Fitting a minibinder to nuclear transport factor 2

How does a binder cover a surface where greasy and charged groups sit side by side? This site on nuclear transport factor 2 from Dictyostelium discoideum posed that problem, mixing aromatic rings and leucines with glutamates, lysines and exposed backbone. Burying nonpolar surface generally helps binding, but polar groups need new partners when they lose their water.

The target sequence: MQSVDPQVVGVGKQFVEHYYGIFDSNRAGLTQIYQQQTTLTWEGKFLSGADAIVKHIVELPFQQTNRKINSIDCQQTYQPGIMITVTGTLIIDGEAKNQLKFVQVFNLASNNGSFLLINDFFRLVLD

The starting minibinder, 79 residues long: SSTKGLSSEEKEEAVEEGTEYLKKIIADKLKNGVELTKKDIKEIVYDYSDKYGFSPNIAMRIYMRVHEFAIELQEKLAQ

This is the structural model for those sequences.
């Protein structure tokens, strides 16, 4: 039986918890995560660089977010790095009737014993 | 009239049509000197979405696009 290296899964899950912890508490703090070389595609809009990405996220028309993570899948890449796919539901501004299905993909590059976010893709799933 | 029974193509058409219609409404108000708050824009979008029975995901996608448009237009008009 083949499986993903547990260390890869562990790192990927820790990144996801850290990322959403910041996003859902104070998303301006995502300057800690986004780099100059990072790209984000948010609902089809392409953004490049930490300044543009964080500005976009801060300017989203919602004050608070909470989410339930449904799945986290991780794979090592030949970059090297880790590709992470997240599915879940998002509740905006405490409006539980407006539970929004989403998918997000993170690509982390290995750099000097740590990982850097280089690609990010976010989509609401139309239902 | 709910959007949950629509094909993926019909849902995307609904988002596109709704977004373009609401952008026109917002642009007309702003260009005629009407002040619109974030609450005003949300109400305009969600009243439209409620009228046509849009799902929460469709409504939010429209809202994010219309909100971004309104910010950009307000910045241009302030120059």
């Amino acid at each position: 039986m083949q499986s993903v290296d547990p260390q890869v899964v562990g790192v990927g899950k820790q990144f996801v918890e850290h990322y959403y912890g910041i996003f859902d508490s104070n998303r301006a703090g995502l300057t800690q995560i986004y780099q100059q070389q990072t790209t984000l595609t948010w609902e089809g809009k392409f953004l490049s660089g930490a300044d543009a990405i964080v500005k976009h996220i801060v300017e989203l028309p919602f004050q608070q977010t909470n989410r339930k993570i449904n799945s986290i899948d991780c794979q090592q890449t030949y970059q090297p790095g880790i590709m992470i796919t997240v599915t879940g539901t998002l509740i905006i501004d405490g409006e539980a009737k407006n539970q929004l299905k989403f998918v997000q993909v993170f690509n982390l590059a290995s750099n000097n014993g740590s990982f850097l976010l280089i690609n990010d893709f976010f989509r609401l799933v139309l239902d | 009239s709910s959007t949950k029974g629509l094909s993926s193509e019909e849902k995307e058409e609904a988002v596109e049509e709704g977004t373009e219609y609401l952008k026109k409404i917002i642009a007309d108000k702003l260009k005629n000197g009407v002040e619109l708050t974030k609450k005003d824009i949300k109400e305009i979008v969600y009243d439209y979405s409620d009228k046509y029975g849009f799902s929460p995901n469709i409504a939010m996608r429209i809202y994010m696009r219309v909100h971004e448009f309104a910010i950009e237009l307000q910045e241009k008009l302030a120059q």

All structures and binding effects here were predicted rather than measured, and may be mistaken.

The binder initially made most of its contacts through helix 3. Its Met60 and Met64 covered nonpolar target residues, its Asn57, Arg61 and His67 hydrogen-bonded to target backbone, and its Arg61 and Glu68 formed salt bridges with the target's Glu43 and Lys45, respectively. Each trial edited the best design so far, called the baseline.

Trial 1. The binder was modified through E68F, in helix 3, and its predicted affinity rose. Glu68 had paired with the target's Lys45, whereas Phe68 lay against His56, Glu59 and Leu60 of the target, plausibly shielding nonpolar surface there. The binder's Glu72 took over the bridge to Lys45, although its Lys42 lost one to target Glu95. This design became the baseline.

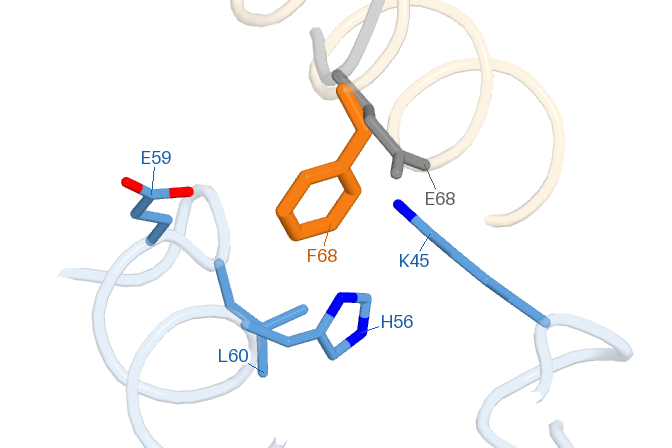
E68F beside target Lys45, His56, Glu59 and Leu60, with the old side chain gray, the new one orange and target residues blue. Dashes in these pictures mark polar contacts in a single prediction; only those that persist from model to model count as bonds in the text.

Trial 2. In terms of predicted binding, Y63L and I71K, both in helix 3, left the binder on par with the baseline. Leu63 rested on the target's Pro61 as tyrosine had, and Lys71 leaned on target Glu59, which isoleucine had only grazed. The proline contact apparently did not require a ring. Neither edit was kept.

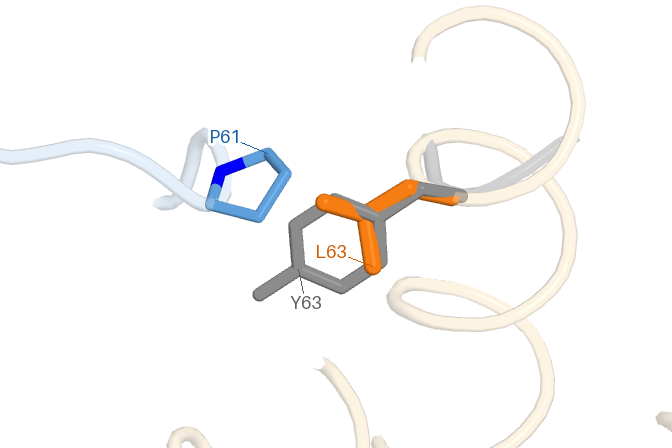
Y63L beside target Pro61.

Trial 3. Here was the call for P56Q and H67Y in helix 3: predicted binding was sharply down. Proline had only brushed the target, while Gln56 hydrogen-bonded to target Asn98 and the backbone of Lys97. Tyr67 still touched target Pro61 but lacked histidine's bond to the backbone of target Glu59. That loss may have mattered, though the edits were not tested separately.

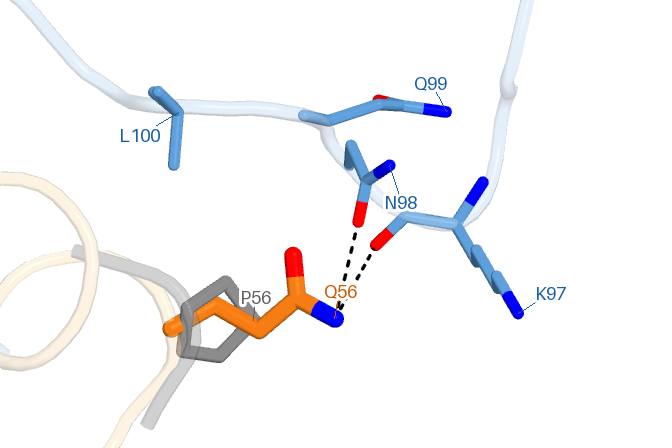
P56Q with target Lys97, Asn98, Gln99 and Leu100.

Trial 4. With Y63F and F68V, the binder's modelled affinity fell steeply. Phe63 preserved the contact with target Pro61, but Val68 scarcely reached the patch that phenylalanine had covered. Valine is short and a poor helix former, either of which could have hurt. The binder's Asn57 also lost its bond to the backbone of target Lys101.

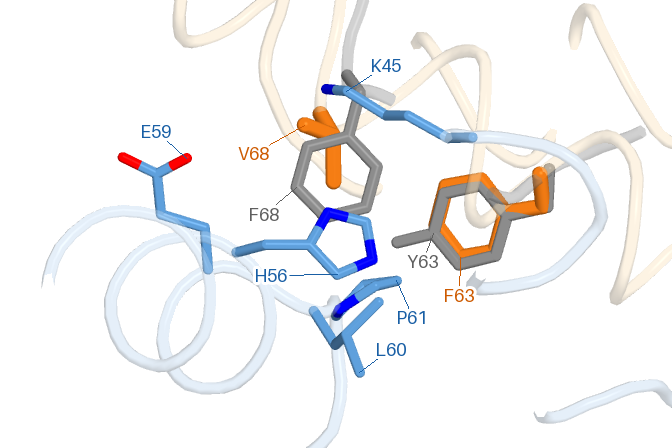
F68V and Y63F with target Lys45, His56, Glu59, Leu60 and Pro61.

Trial 5. For binding the target, T19I in helix 1, with A59R and R65H in helix 3, made the binder superior to the baseline in the prediction. Position 19 had no lasting target contact before or after, and Arg59 only just reached target Asn98. Arg65 had sat near the target's like-charged Arg123, whereas His65 hydrogen-bonded to the backbone of target Glu43. That exchange looked favorable but could not be credited alone. All three edits were carried forward.

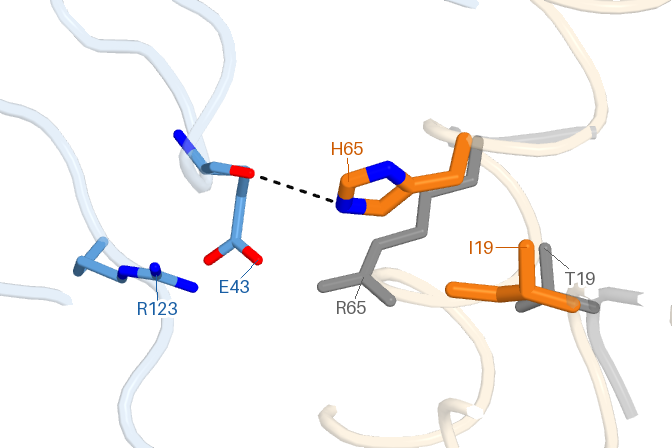
R65H and T19I, shown with target Glu43 and Arg123.

Trial 6. The call for S2N and Y63L was that computed binding stayed flat. The binder's loop position 2 remained out of steady contact, and leucine again stood in for tyrosine against target Pro61. The baseline was unchanged.

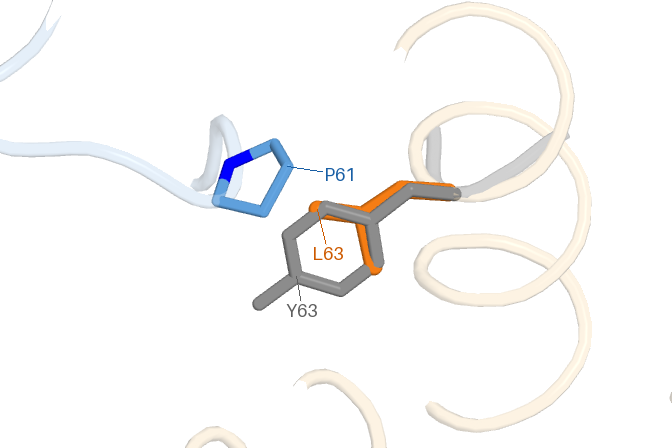
Y63L next to target Pro61.

Trial 7. The binder was altered through H65R and E75W, and its expected affinity held steady. Arg65 gave up the backbone bond to target Glu43. Farther along helix 3, Trp75 removed a negative charge near target Glu59 but found no lasting contact. Either the effects offset each other or His65 mattered less than its hydrogen bond suggested. Neither edit was retained.

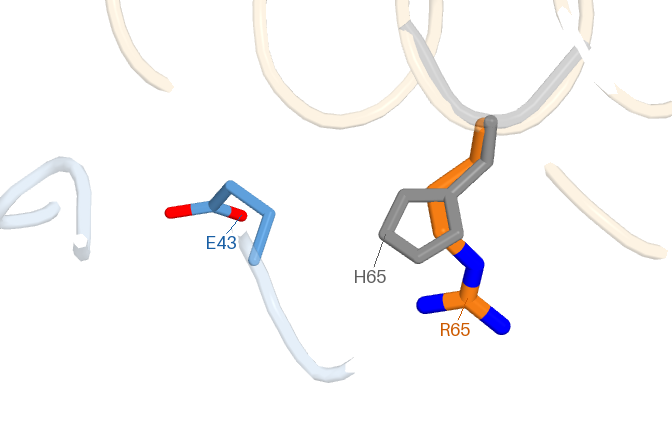
H65R beside target Glu43.

Trial 8. In predicted binding, E12L in helix 1, with F68Q and I71H, probably left the binder inferior to the baseline. Position 12 only skimmed target Leu126 either way. Gln68 hydrogen-bonded to target His56 and His71 to target Glu59, but the phenylalanine's packing disappeared, as did the bond from binder Lys11 to the backbone of target Asp127. The new polar contacts may not have repaid those losses.

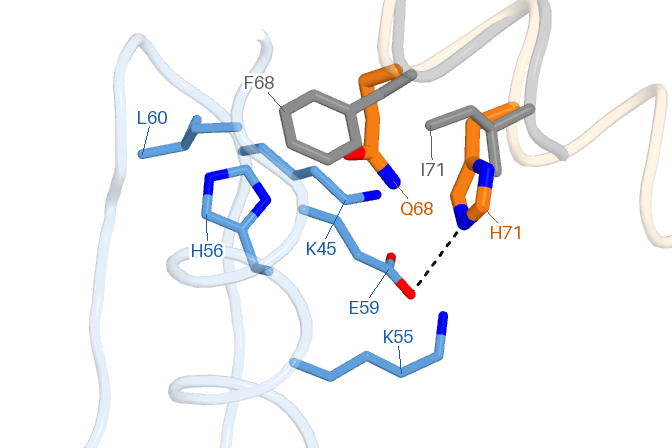
F68Q and I71H with target Lys45, Lys55, His56, Glu59 and Leu60.

Trial 9. Here was the call for M64F and I71L in helix 3: modelled binding was slightly up. Phe64 kept methionine's contacts with target Trp42, Pro61 and Leu124, left Glu43, and added Leu60 and Phe62. A rigid ring plausibly suited this nonpolar cluster. Leu71 also settled against target Glu59 more fully than isoleucine had, so either edit could have contributed. Both entered the baseline.

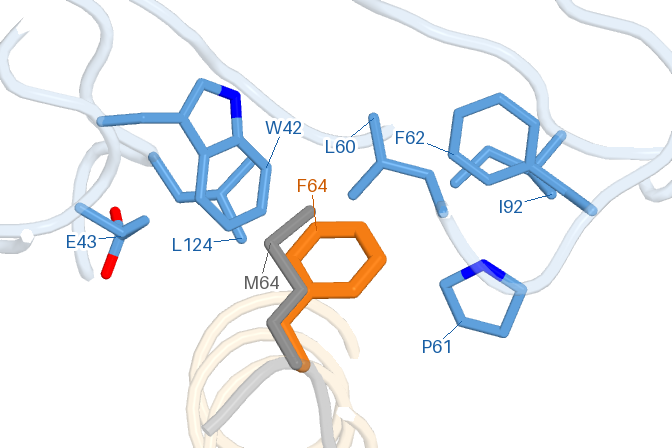
M64F among target Trp42, Glu43, Leu60, Pro61, Phe62, Ile92 and Leu124.

Trial 10. Through R61Q and F64Y, helix 3 was modified again, and predicted affinity fell. Gln61 kept the backbone bond to target Leu124 but replaced the salt bridge to target Glu43 with a hydrogen bond. Tyr64 bonded to target His56 and the backbone of Trp42, while leaving Pro61, Phe62 and Leu124. Weaker charge pairing, poorer nonpolar packing or both could explain the drop.

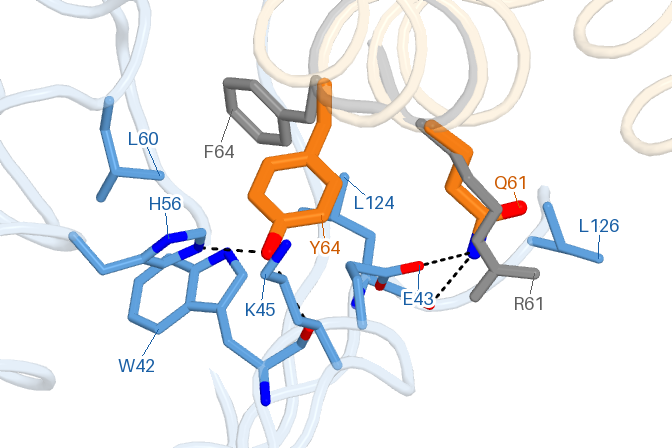
F64Y and R61Q with target Trp42, Glu43, Lys45, His56, Leu60, Leu124 and Leu126.

Trial 11. As for computed binding, R59Y and R61F made the binder inferior to the baseline. Tyr59 lost a marginal contact with target Asn98. Phe61 lay on the target's Leu124 and Leu126 but could supply neither arginine's salt bridge nor its hydrogen bond, again suggesting that those interactions were useful.

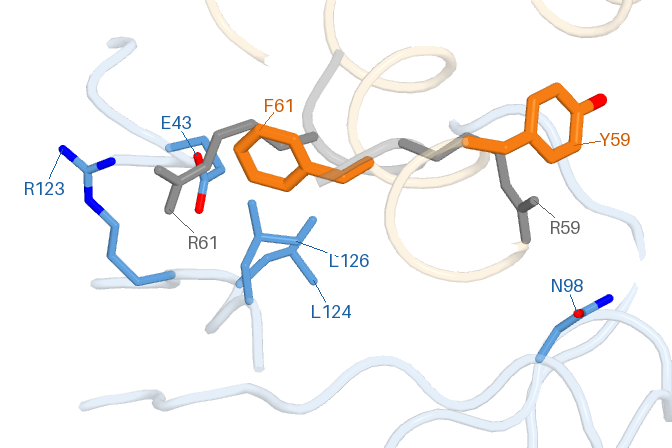
R61F and R59Y with target Glu43, Asn98, Arg123, Leu124 and Leu126.

Trial 12. The call for H67V was that predicted binding went down. Valine still touched target Pro61 but lost histidine's bond to the backbone of target Glu59, and the binder's Phe64 and Leu71 shed some packing. Tyrosine had lost the same bond in trial 3, so histidine probably helped anchor the helix.

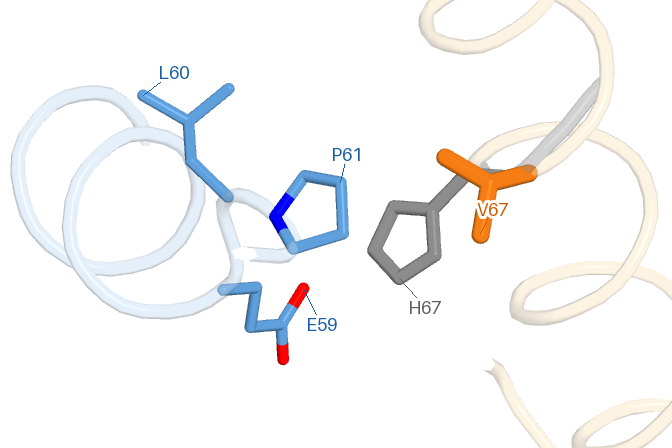
H67V beside target Glu59, Leu60 and Pro61.

Trial 13. The binder received K39S in helix 2, along with M60E and F64M, and its modelled affinity slipped slightly. Position 39 had no persistent target contact in either form. Glu60 put a charge against target Ile92 and Leu100 and lost methionine's contact with Leu124. Met64 held only target Trp42 and Leu124. Thinner coverage of nonpolar surface was a plausible cause.

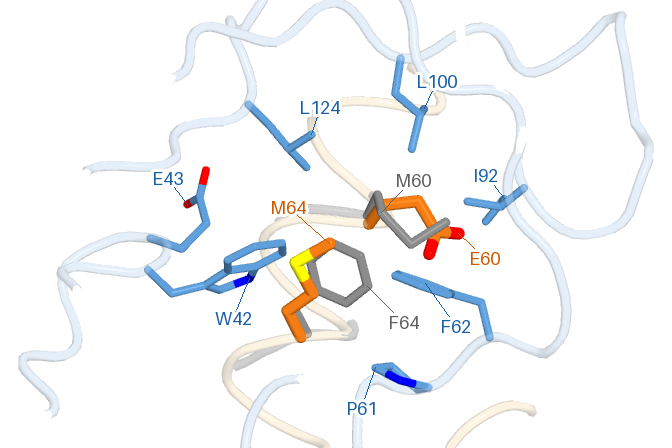
F64M and M60E with target Trp42, Glu43, Pro61, Phe62, Ile92, Leu100 and Leu124.

Trial 14. In terms of expected binding, R59Q, H65E and F68E made the binder far inferior to the baseline. Gln59 and Glu65 made no steady target contact, and Glu68 traded the ring's packing for a bridge to target Lys45. The binder's Arg61 also lost its bridge to target Glu43, perhaps disturbed by the new negative charge a helical turn away.

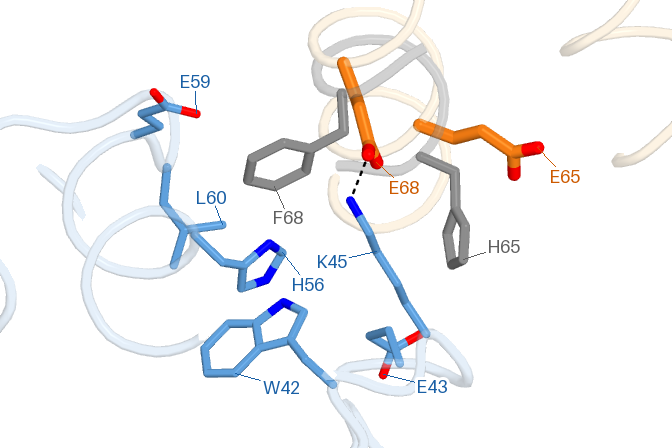
F68E and H65E with target Trp42, Glu43, Lys45, His56, Glu59 and Leu60.

Trial 15. Here was the call for F68Q alone: computed binding was down. Gln68 left the target's His56, Glu59 and Leu60 to rest on its Lys45. Being neutral, it offered no salt bridge in return for the lost packing, which may explain the decline.

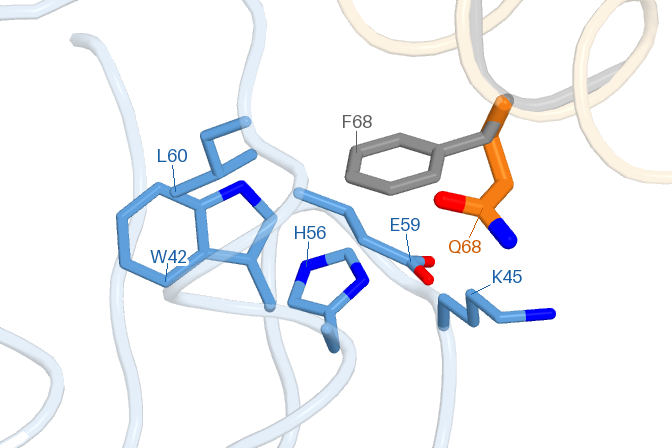
F68Q with target Trp42, Lys45, His56, Glu59 and Leu60.

Trial 16. When the binder was modified through F68Q and E75K, its predicted affinity fell. Gln68 again lacked the ring's packing, though it hydrogen-bonded to target His56. Lys75 turned a repulsion with target Glu59 into a salt bridge but sat near the target's positive Lys55. These contacts apparently could not make up for the phenylalanine.

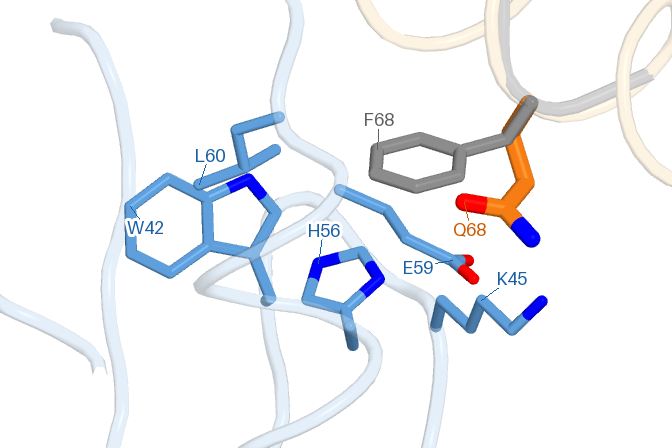
F68Q shown alongside target Trp42, Lys45, His56, Glu59 and Leu60.

Trial 17. In modelled binding, F68D put the binder on par with the baseline. Asp68 exchanged the ring's contacts for a salt bridge with target Lys45. Charge pairing may have compensated, yet glutamate had made the same bridge and fared worse than phenylalanine, a difference the contacts did not explain. Phe68 stayed.

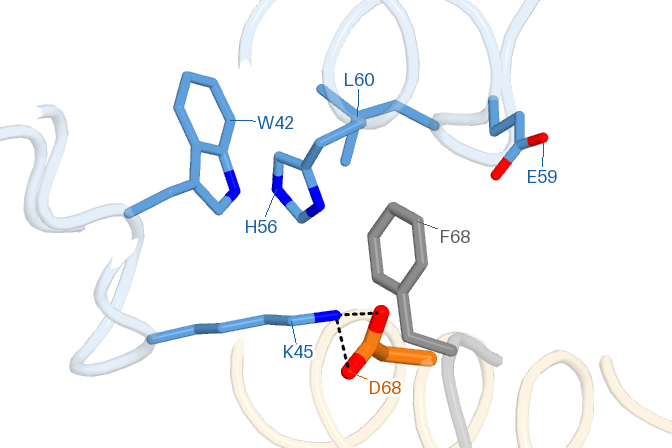
F68D with target Trp42, Lys45, His56, Glu59 and Leu60.

The best design was the one from trial 9, which carried T19I, A59R, M64F, R65H, E68F and I71L and was predicted to bind far better than the start.

Its sequence: SSTKGLSSEEKEEAVEEGIEYLKKIIADKLKNGVELTKKDIKEIVYDYSDKYGFSPNIRMRIYFHVHFFALELQEKLAQ

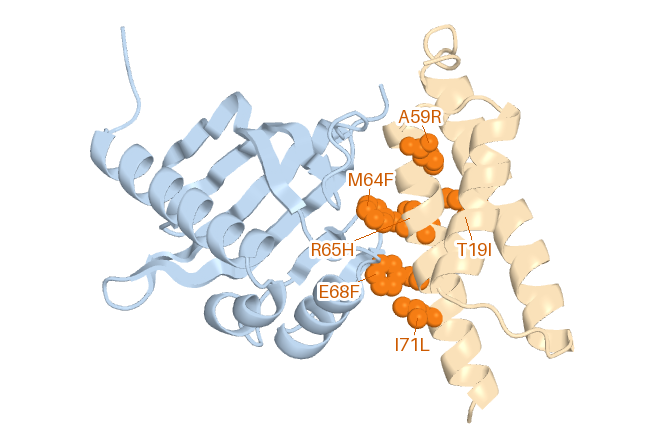
The final complex, with the target pale blue, the binder pale orange and side chains that differ from the start as orange spheres.

What did this target want? The predictions favored a helix with a nonpolar center: binder Met60 on the target's Ile92, Leu100 and Leu124, and binder Phe64 among its Trp42, Leu60, Pro61 and Phe62. At binder position 68 they favored phenylalanine, with aspartate a comparable alternative. Position 63 tolerated tyrosine or leucine, while His65 and Leu71 appeared helpful only as parts of combined edits.

Around that center, the predictions favored polar anchors: binder Arg61 paired with target Glu43, and binder His67 bonded to target backbone. The binder's Asn57 also bonded to backbone but was never varied. The clearest things to avoid were valine at binder position 67 and glutamine or glutamate at 68. Combined edits also argued against valine at 68, replacing Arg61, and adding acids at 60 or 65. New hydrogen bonds repeatedly failed to raise predicted affinity when existing packing or anchors were lost along the way.